Antibody substitutions against a Vibrio Rap1a domain protein

The target was a Rap1a immunity protein domain-containing protein from Vibrio.

Target sequence: MMKKWIVLGLATLCSYSALASNQTTGGQLAIWCQAGPLSKPHNARLEGGCNGYLMGFIESHGFSQAQGNAALFCIPDSVSQTERVQTYIDFIKKNPEFKETSRIHAVTTALMRAYPCPVQKQMR

Starting antibody Fv, numbered sequentially along each chain: VH: EVQLVESGGGLVQPGGSLRLSCATSGYIYSFFALHWMRQAPGKGLEWVAGIWTLFGTTSYADSVKGRFTISVDKSKNTLYLQMNSLRAEDTAVYYCARQPRPTTDYPSFTPDVWGQGTLVTVSS VL: DIQMTQSPSSLSASVGDRVTITCRASQDIDGYLNWYQQKPGKAPKLLIYYASRLQSGVPSRFSGSGSGTDYTLTISSLQPEDFATYYCQQDLRFPLTFGAGTKVEIK

Folding the sequences together gives this model.
Amino acid sequence: MMKKWIVLGLATLCSYSALASNQTTGGQLAIWCQAGPLSKPHNARLEGGCNGYLMGFIESHGFSQAQGNAALFCIPDSVSQTERVQTYIDFIKKNPEFKETSRIHAVTTALMRAYPCPVQKQMR
Amino acid sequence: EVQLVESGGGLVQPGGSLRLSCATSGYIYSFFALHWMRQAPGKGLEWVAGIWTLFGTTSYADSVKGRFTISVDKSKNTLYLQMNSLRAEDTAVYYCARQPRPTTDYPSFTPDVWGQGTLVTVSS
Amino acid sequence: DIQMTQSPSSLSASVGDRVTITCRASQDIDGYLNWYQQKPGKAPKLLIYYASRLQSGVPSRFSGSGSGTDYTLTISSLQPEDFATYYCQQDLRFPLTFGAGTKVEIK
Repeated sequence: MMKKWIVLGLATLCSYSALASNQTTGGQLAIWCQAGPLSKPHNARLEGGCNGYLMGFIESHGFSQAQGNAALFCIPDSVSQTERVQTYIDFIKKNPEFKETSRIHAVTTALMRAYPCPVQKQMR
Repeated sequence: EVQLVESGGGLVQPGGSLRLSCATSGYIYSFFALHWMRQAPGKGLEWVAGIWTLFGTTSYADSVKGRFTISVDKSKNTLYLQMNSLRAEDTAVYYCARQPRPTTDYPSFTPDVWGQGTLVTVSS
Repeated sequence: DIQMTQSPSSLSASVGDRVTITCRASQDIDGYLNWYQQKPGKAPKLLIYYASRLQSGVPSRFSGSGSGTDYTLTISSLQPEDFATYYCQQDLRFPLTFGAGTKVEIK
């Protein structure tokens, strides 16, 4: 009971940290995607974060589609991972309003614009 | 065959509040986004606010930020615009419009279906 | 914000005339431009999307062209039902923005 104020004070400091988003933004992902070998500085950790996120998201979307869920985007087999990364970078440049959204919102929209699906019902 | 029907317009004094509704016949989650547009008497079209229906993210024109709130009620398949601190310059016909998800046959986020509009008059 | 400059503000033409309306964006919008028709007391109706694609149910006398910053709506043979105001609109990014409109009057 005597340390309630100390706990509240620590909670206030945690509240300030919690006001900083824990969710990676579309802009932060775009920075990661631009950290490849030709960047200054090159940052393999950030580049790996970009590729890992995109590959994982696209594979998970494909798994969901295999379970019978409607696809949000349809990436042709001929489109390389490098092209997918560049597609995202270009989208953020053209659509800076997505710098402040979640990265899942920004990536989904970028892929929907670049890789639309054939006409299909969106409902299962 | 998607239909949008606005309601809730009327006469209100400056500083007052009003809530507009837009009932949709389409499933809201199948849309990319829903929007409010407006047209002052004898004037052109202006975008007011938008909501990305899958993600719940909102965006507002600078002229209405802090005064208007866009929202959806998924169980009622209805879009809302809560308008507070109304001003004479908010006098307009208000339209709702939807953006579909792109397909190969329709590869765009174009606002393609509009309601018939509801009149809001802000006058002393 | 992307400003859309539309011209002319109005025009008069006879039935059968070729009508051309132009729209200029303040920056490159990569073809993300739509054209709407609006008749008095009615909601806007989509005619053309993505610069040049004809919306379903719209007569083929309507066509769109352009790229970059400069776009054109053409009515190849004006009909009496084409009396309306026409708006261009970009959807590259938010805020969505419209041209000021072109009123087409039939002589």

Nothing here was measured; every structure and outcome is a prediction.

The first candidate changed light R to F at position 93 and F to V at position 94. R93 had rested against target N95 and P96, while the F94 backbone hydrogen-bonded to target E97. The pair was expected to weaken the complex greatly. No reliable binding geometry emerged, perhaps because this loop no longer fitted the largely polar patch.

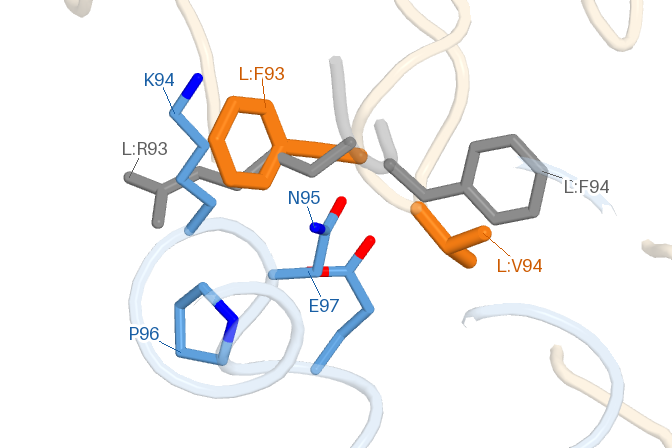
Light R to F at position 93 and F to V at position 94, with old side chains gray, new ones orange and target K94 to E97 blue. These views use one predicted model apiece and draw its polar contacts as dashes; a bond that most other predictions lack is treated as absent in the text.

Next came heavy P to E at position 102 and T to I at position 104. P102 had touched target M112, and T104 had met target C117 and P118, hydrogen-bonding backbone to backbone with C117. Under these substitutions, predicted binding was far worse. The antibody could not be placed reliably; losing proline's rigidity may have unsettled the loop.

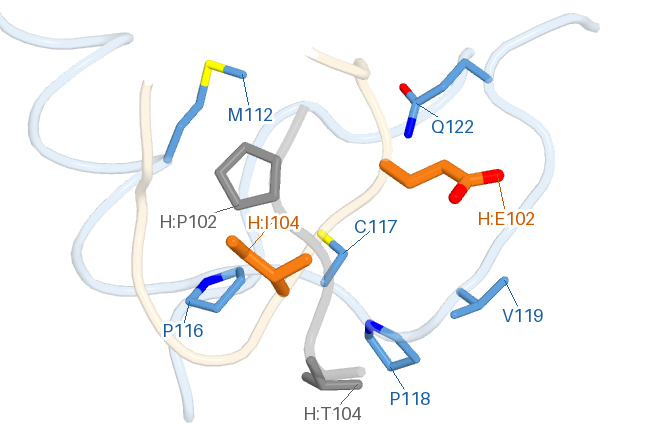
Heavy P to E at position 102 and T to I at position 104, overlaid on the earlier pose near target M112 and C117.

Heavy F to L at position 32 came with heavy Y to H at position 106. F32 had contacted target T109 and M112, whereas Y106 had no lasting partner. The pair left an about equally good predicted binder. L32 kept only M112, heavy W52 picked up T109, and heavy F109 lost M112, plausibly an even trade.

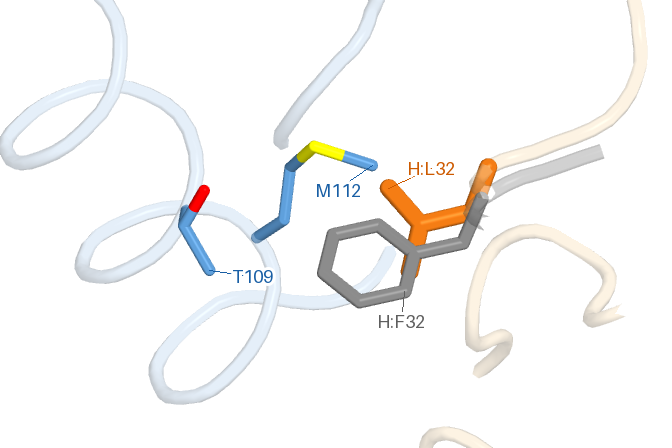
Heavy F to L at position 32 beside target T109 and M112.

Light G to S at position 31 altered a residue with no consistent target contact. It was expected to leave the complex essentially unchanged. Serine found no partner either, which probably explained the indifference.

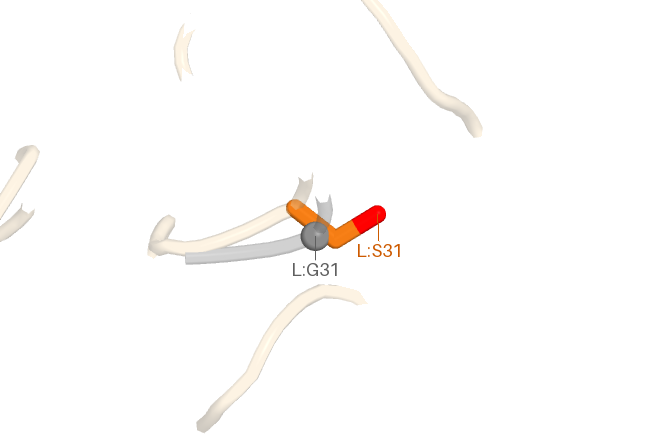
Light G to S at position 31, with no target residue close enough to draw.

Heavy F to L at position 32 returned, now with heavy T to G at position 110. Only F32 had steadily touched the target, at T109 and M112. Modelled binding was about the same. Again L32 kept M112, heavy W52 gained T109 and heavy F109 lost M112, while glycine added no contact.

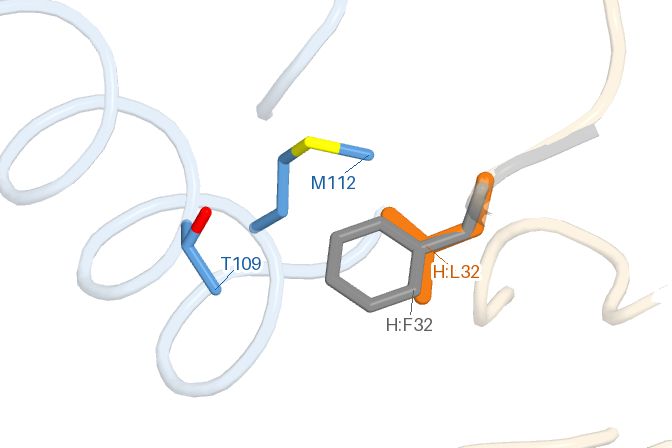
Heavy F to L at position 32 with target T109 and M112.

Another candidate combined heavy R to M at position 101 with T to E at position 104. R101 had leaned on target M112, and T104 on target C117 and P118. This left a far weaker predicted binder, without a dependable pose. Glutamate's charge may have suited that nonpolar stretch poorly, though either substitution could have been responsible.

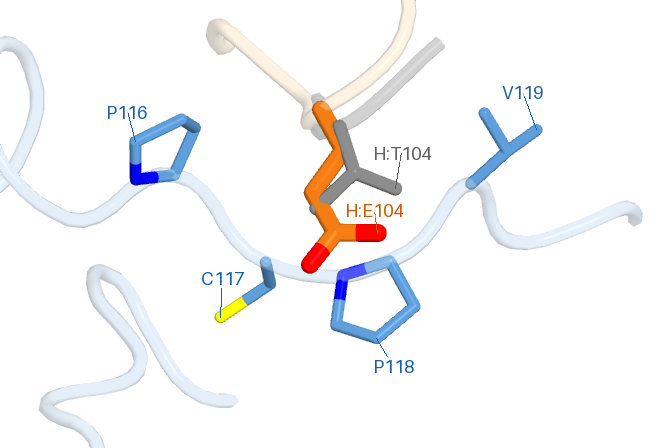
Heavy T to E at position 104 beside target P116 to V119.

Heavy F to Y at position 31 and Q to T at position 99 replaced two residues lacking stable target contacts. They were expected to strengthen the complex, and this candidate replaced the starting design as the template for further substitutions. Neither new residue engaged the target, but heavy T104 gained target P116 and heavy F109 lost target M112. The contacts did not clearly explain the gain; a shift in loop shape was one possibility.

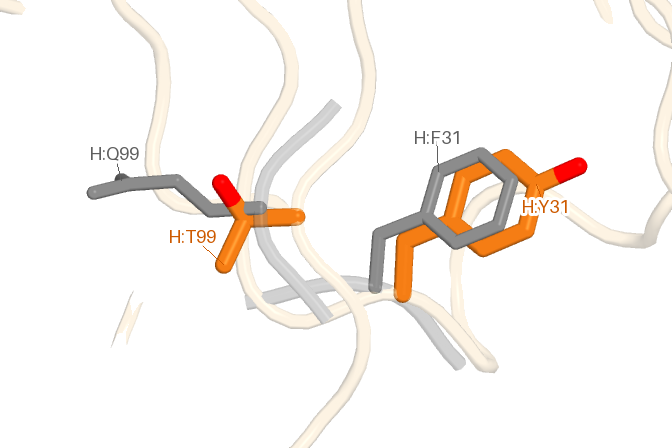
Heavy F to Y at position 31 and Q to T at position 99, with no target residue within drawing range.

On this template, heavy F to R at position 55 accompanied F to Q at position 109. F55 had covered target I104, H105 and T108, and F109 had met target T109 and R113. Predicted binding was far worse. No convincing pose remained, probably because flexible polar side chains could not replace the packing of two aromatic rings.

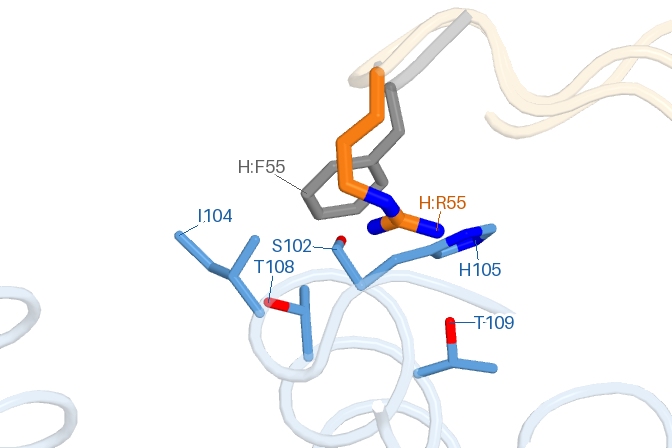
Heavy F to R at position 55, overlaid on the earlier pose near target I104, H105 and T108.

Heavy F to L at position 109 was paired with light R to P at position 93. F109 had touched target T109 and R113; R93 had touched target P96 and hydrogen-bonded to the target K94 backbone. The pair left a weaker predicted binder. L109 retained only R113, and P93, unable to donate a hydrogen bond, merely grazed the target. Light L92 also lost its bond to target N95. A new salt bridge from light D91 to R113 apparently could not compensate.

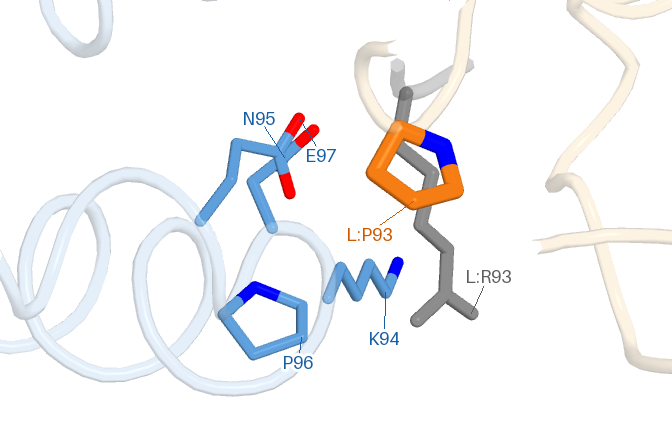
Light R to P at position 93 beside target K94 to E97.

Then came heavy T to Y at position 104 and Y to F at position 106. T104 had lain against target P116 and P118 and bonded to C117, while Y106 had no regular contact. The substitutions were expected to weaken the complex. Y104 kept the backbone bond and touched C117 and P118 but lost P116, suggesting that a bulky ring fitted less well than threonine.

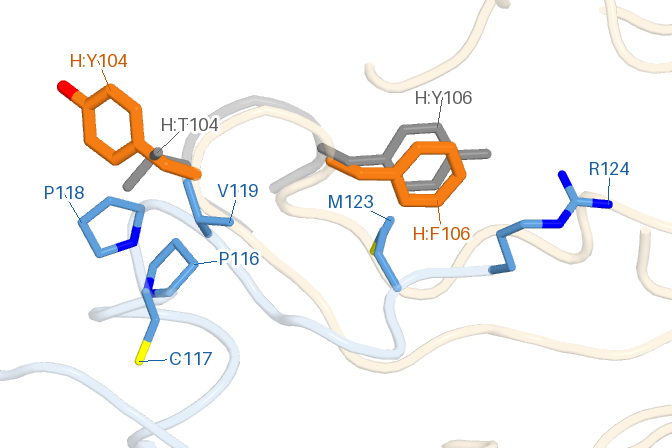
Heavy T to Y at position 104 and Y to F at position 106, with target P116 to V119.

A related candidate repeated heavy T to Y at position 104, the partner of target P116 to P118, with Y to Q at the noncontacting heavy position 106. Computed binding was far worse than the template's. Y104 touched all three target residues but lost the backbone bond. Only position 106 differed from the previous candidate, so an aromatic ring there may have helped support the loop.

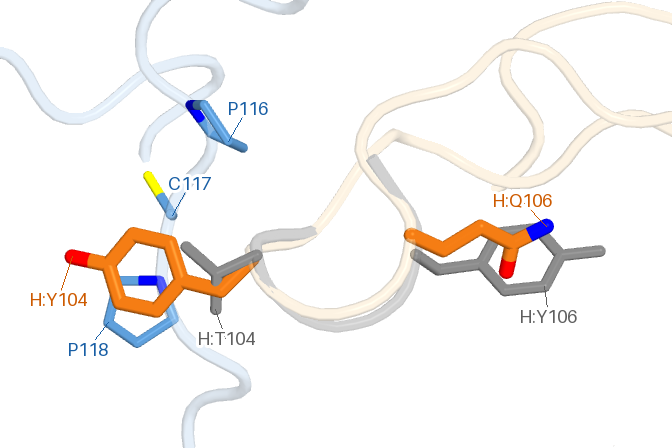
Heavy T to Y at position 104 and Y to Q at position 106 near target P116 to P118, with the old binder overlaid on the new pose.

Heavy Y to F at position 106 was also tried with light Y to D at position 32. Only light Y32 had a steady partner, target R113. This left a much weaker predicted binder. D32 formed a salt bridge with R113, but light D91 and L92 lost backbone bonds to target R113 and N95 respectively, and heavy T104 lost target P116. Charge pairing seemed a poor exchange for ring packing and the surrounding bonds.

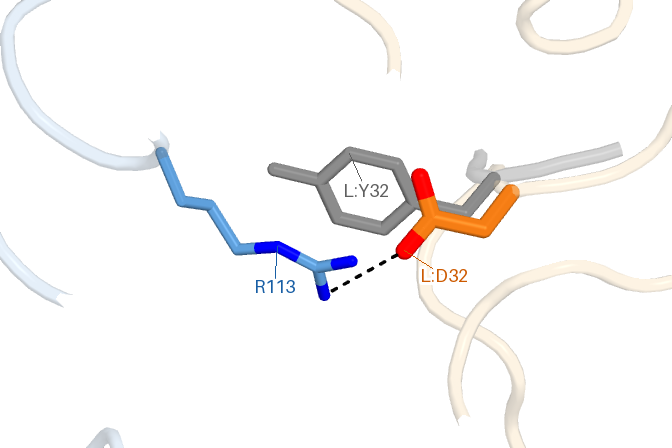
Light Y to D at position 32 beside target R113.

Heavy F to L at position 32 was then made alone, replacing the ring against target T109 and M112. It was expected to strengthen the complex, and the candidate became the template. L32 kept M112 while heavy W52 gained T109, perhaps given room by the smaller side chain. In the earlier neutral candidates, the accompanying substitutions or the older template may have masked this benefit.

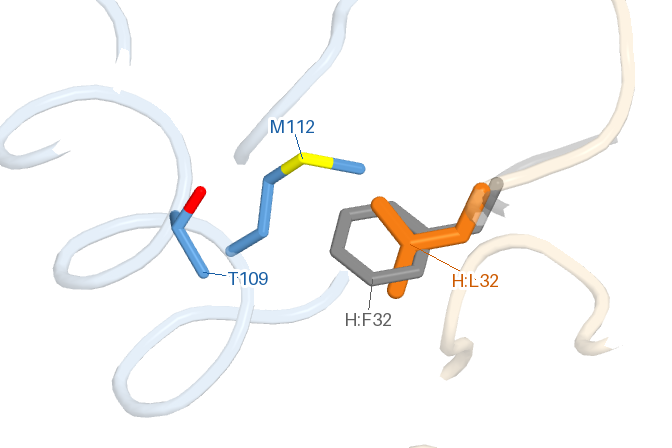
Heavy F to L at position 32 near target T109 and M112.

Light Y to E at position 32 came with light L to I at position 92. Y32 had rested on target R113, and the L92 backbone had bonded to target N95 and R113. Predicted binding was far worse. E32 only brushed R113 and I92 lost the N95 bond, although heavy D105 gained target V119. Again an acid seemed a poor replacement for tyrosine, though isoleucine's branching may also have strained the backbone.

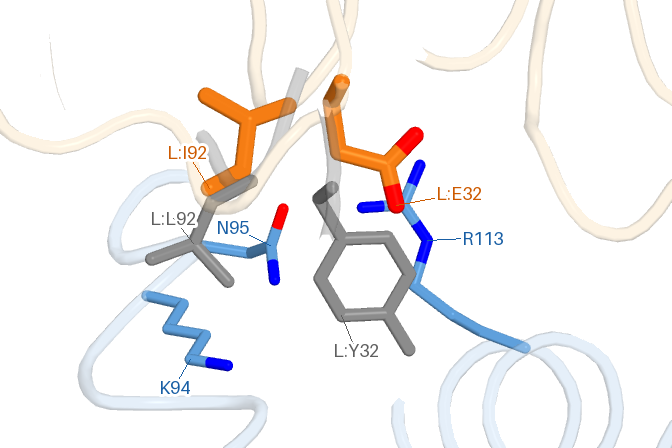
Light Y to E at position 32 and L to I at position 92, with target K94, N95 and R113.

Heavy P to L at position 102 and F to S at position 109 replaced a partner of target M112 and a partner of target T109 and R113, respectively. They left a far weaker predicted binder. L102 reached M112 and R113, but S109 hardly met R113. Heavy R101 lost M112, and light Y32 and D91 lost R113, suggesting that the disturbance spread across both chains.

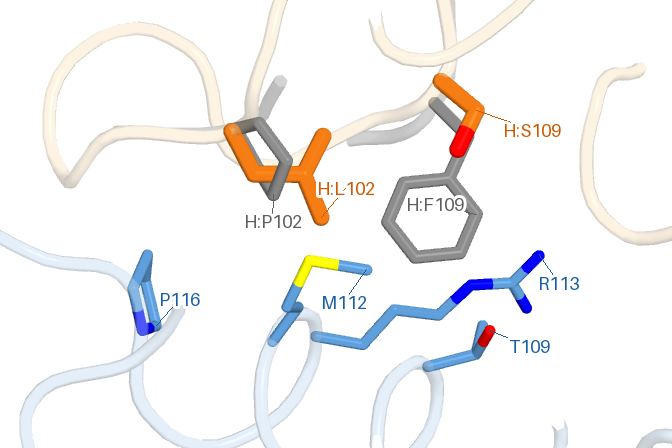
Heavy P to L at position 102 and F to S at position 109, with target T109, M112 and R113.

Heavy F to H at position 55 was combined with R to I at position 101. F55 had contacted target I104, H105 and T108, and R101 target M112. The pair was expected to weaken the complex greatly. No trustworthy pose was found, possibly because histidine was too polar or isoleucine too short.

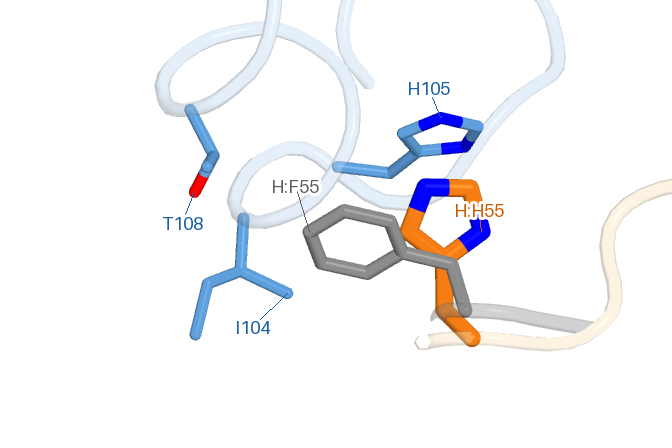
Heavy F to H at position 55, overlaid on the earlier pose near target I104, H105 and T108.

The best design carried three heavy substitutions: F to Y at position 31, F to L at position 32 and Q to T at position 99. Its interface was confidently modelled, and its predicted binding was far better than the starting design's.

Final sequence: VH: EVQLVESGGGLVQPGGSLRLSCATSGYIYSYLALHWMRQAPGKGLEWVAGIWTLFGTTSYADSVKGRFTISVDKSKNTLYLQMNSLRAEDTAVYYCARTPRPTTDYPSFTPDVWGQGTLVTVSS VL: DIQMTQSPSSLSASVGDRVTITCRASQDIDGYLNWYQQKPGKAPKLLIYYASRLQSGVPSRFSGSGSGTDYTLTISSLQPEDFATYYCQQDLRFPLTFGAGTKVEIK

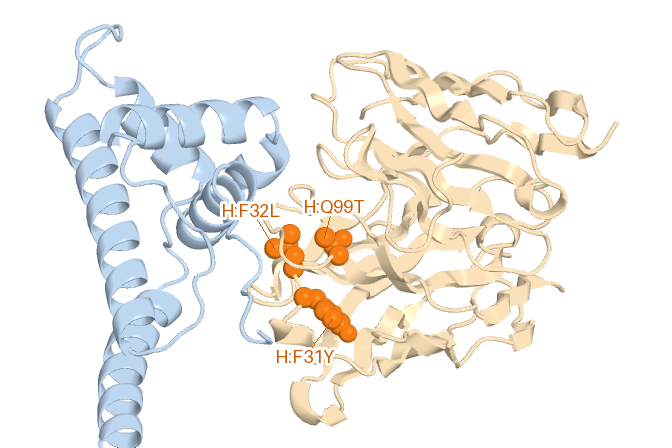
The final complex, with the target pale blue, the binder pale orange and the substituted side chains as orange spheres.

The predictions favored aromatic packing along the target helix from I104 to R113, supplied by heavy W52, F55 and F109 and light Y32. Heavy L32, R101 and P102 gathered around target M112, with leucine preferred over phenylalanine once heavy Y31 and T99 were present. Hydrogen bonds completed the site: heavy T57 to target H105, compact heavy T104 to the target C117 backbone, and light D91 to F94, mostly through their backbone, to target K94, N95, E97 and R113.

The predictions disfavored acids at light 32, smaller or polar replacements for heavy F55 and F109, larger residues at heavy 104, and changes to heavy R101, P102 or light L92 to F94. All were tested in pairs, so individual blame remained uncertain. Overall, they favored preserving the packing and backbone bonds, since neither new salt bridge to target R113 made up for the contacts lost alongside it.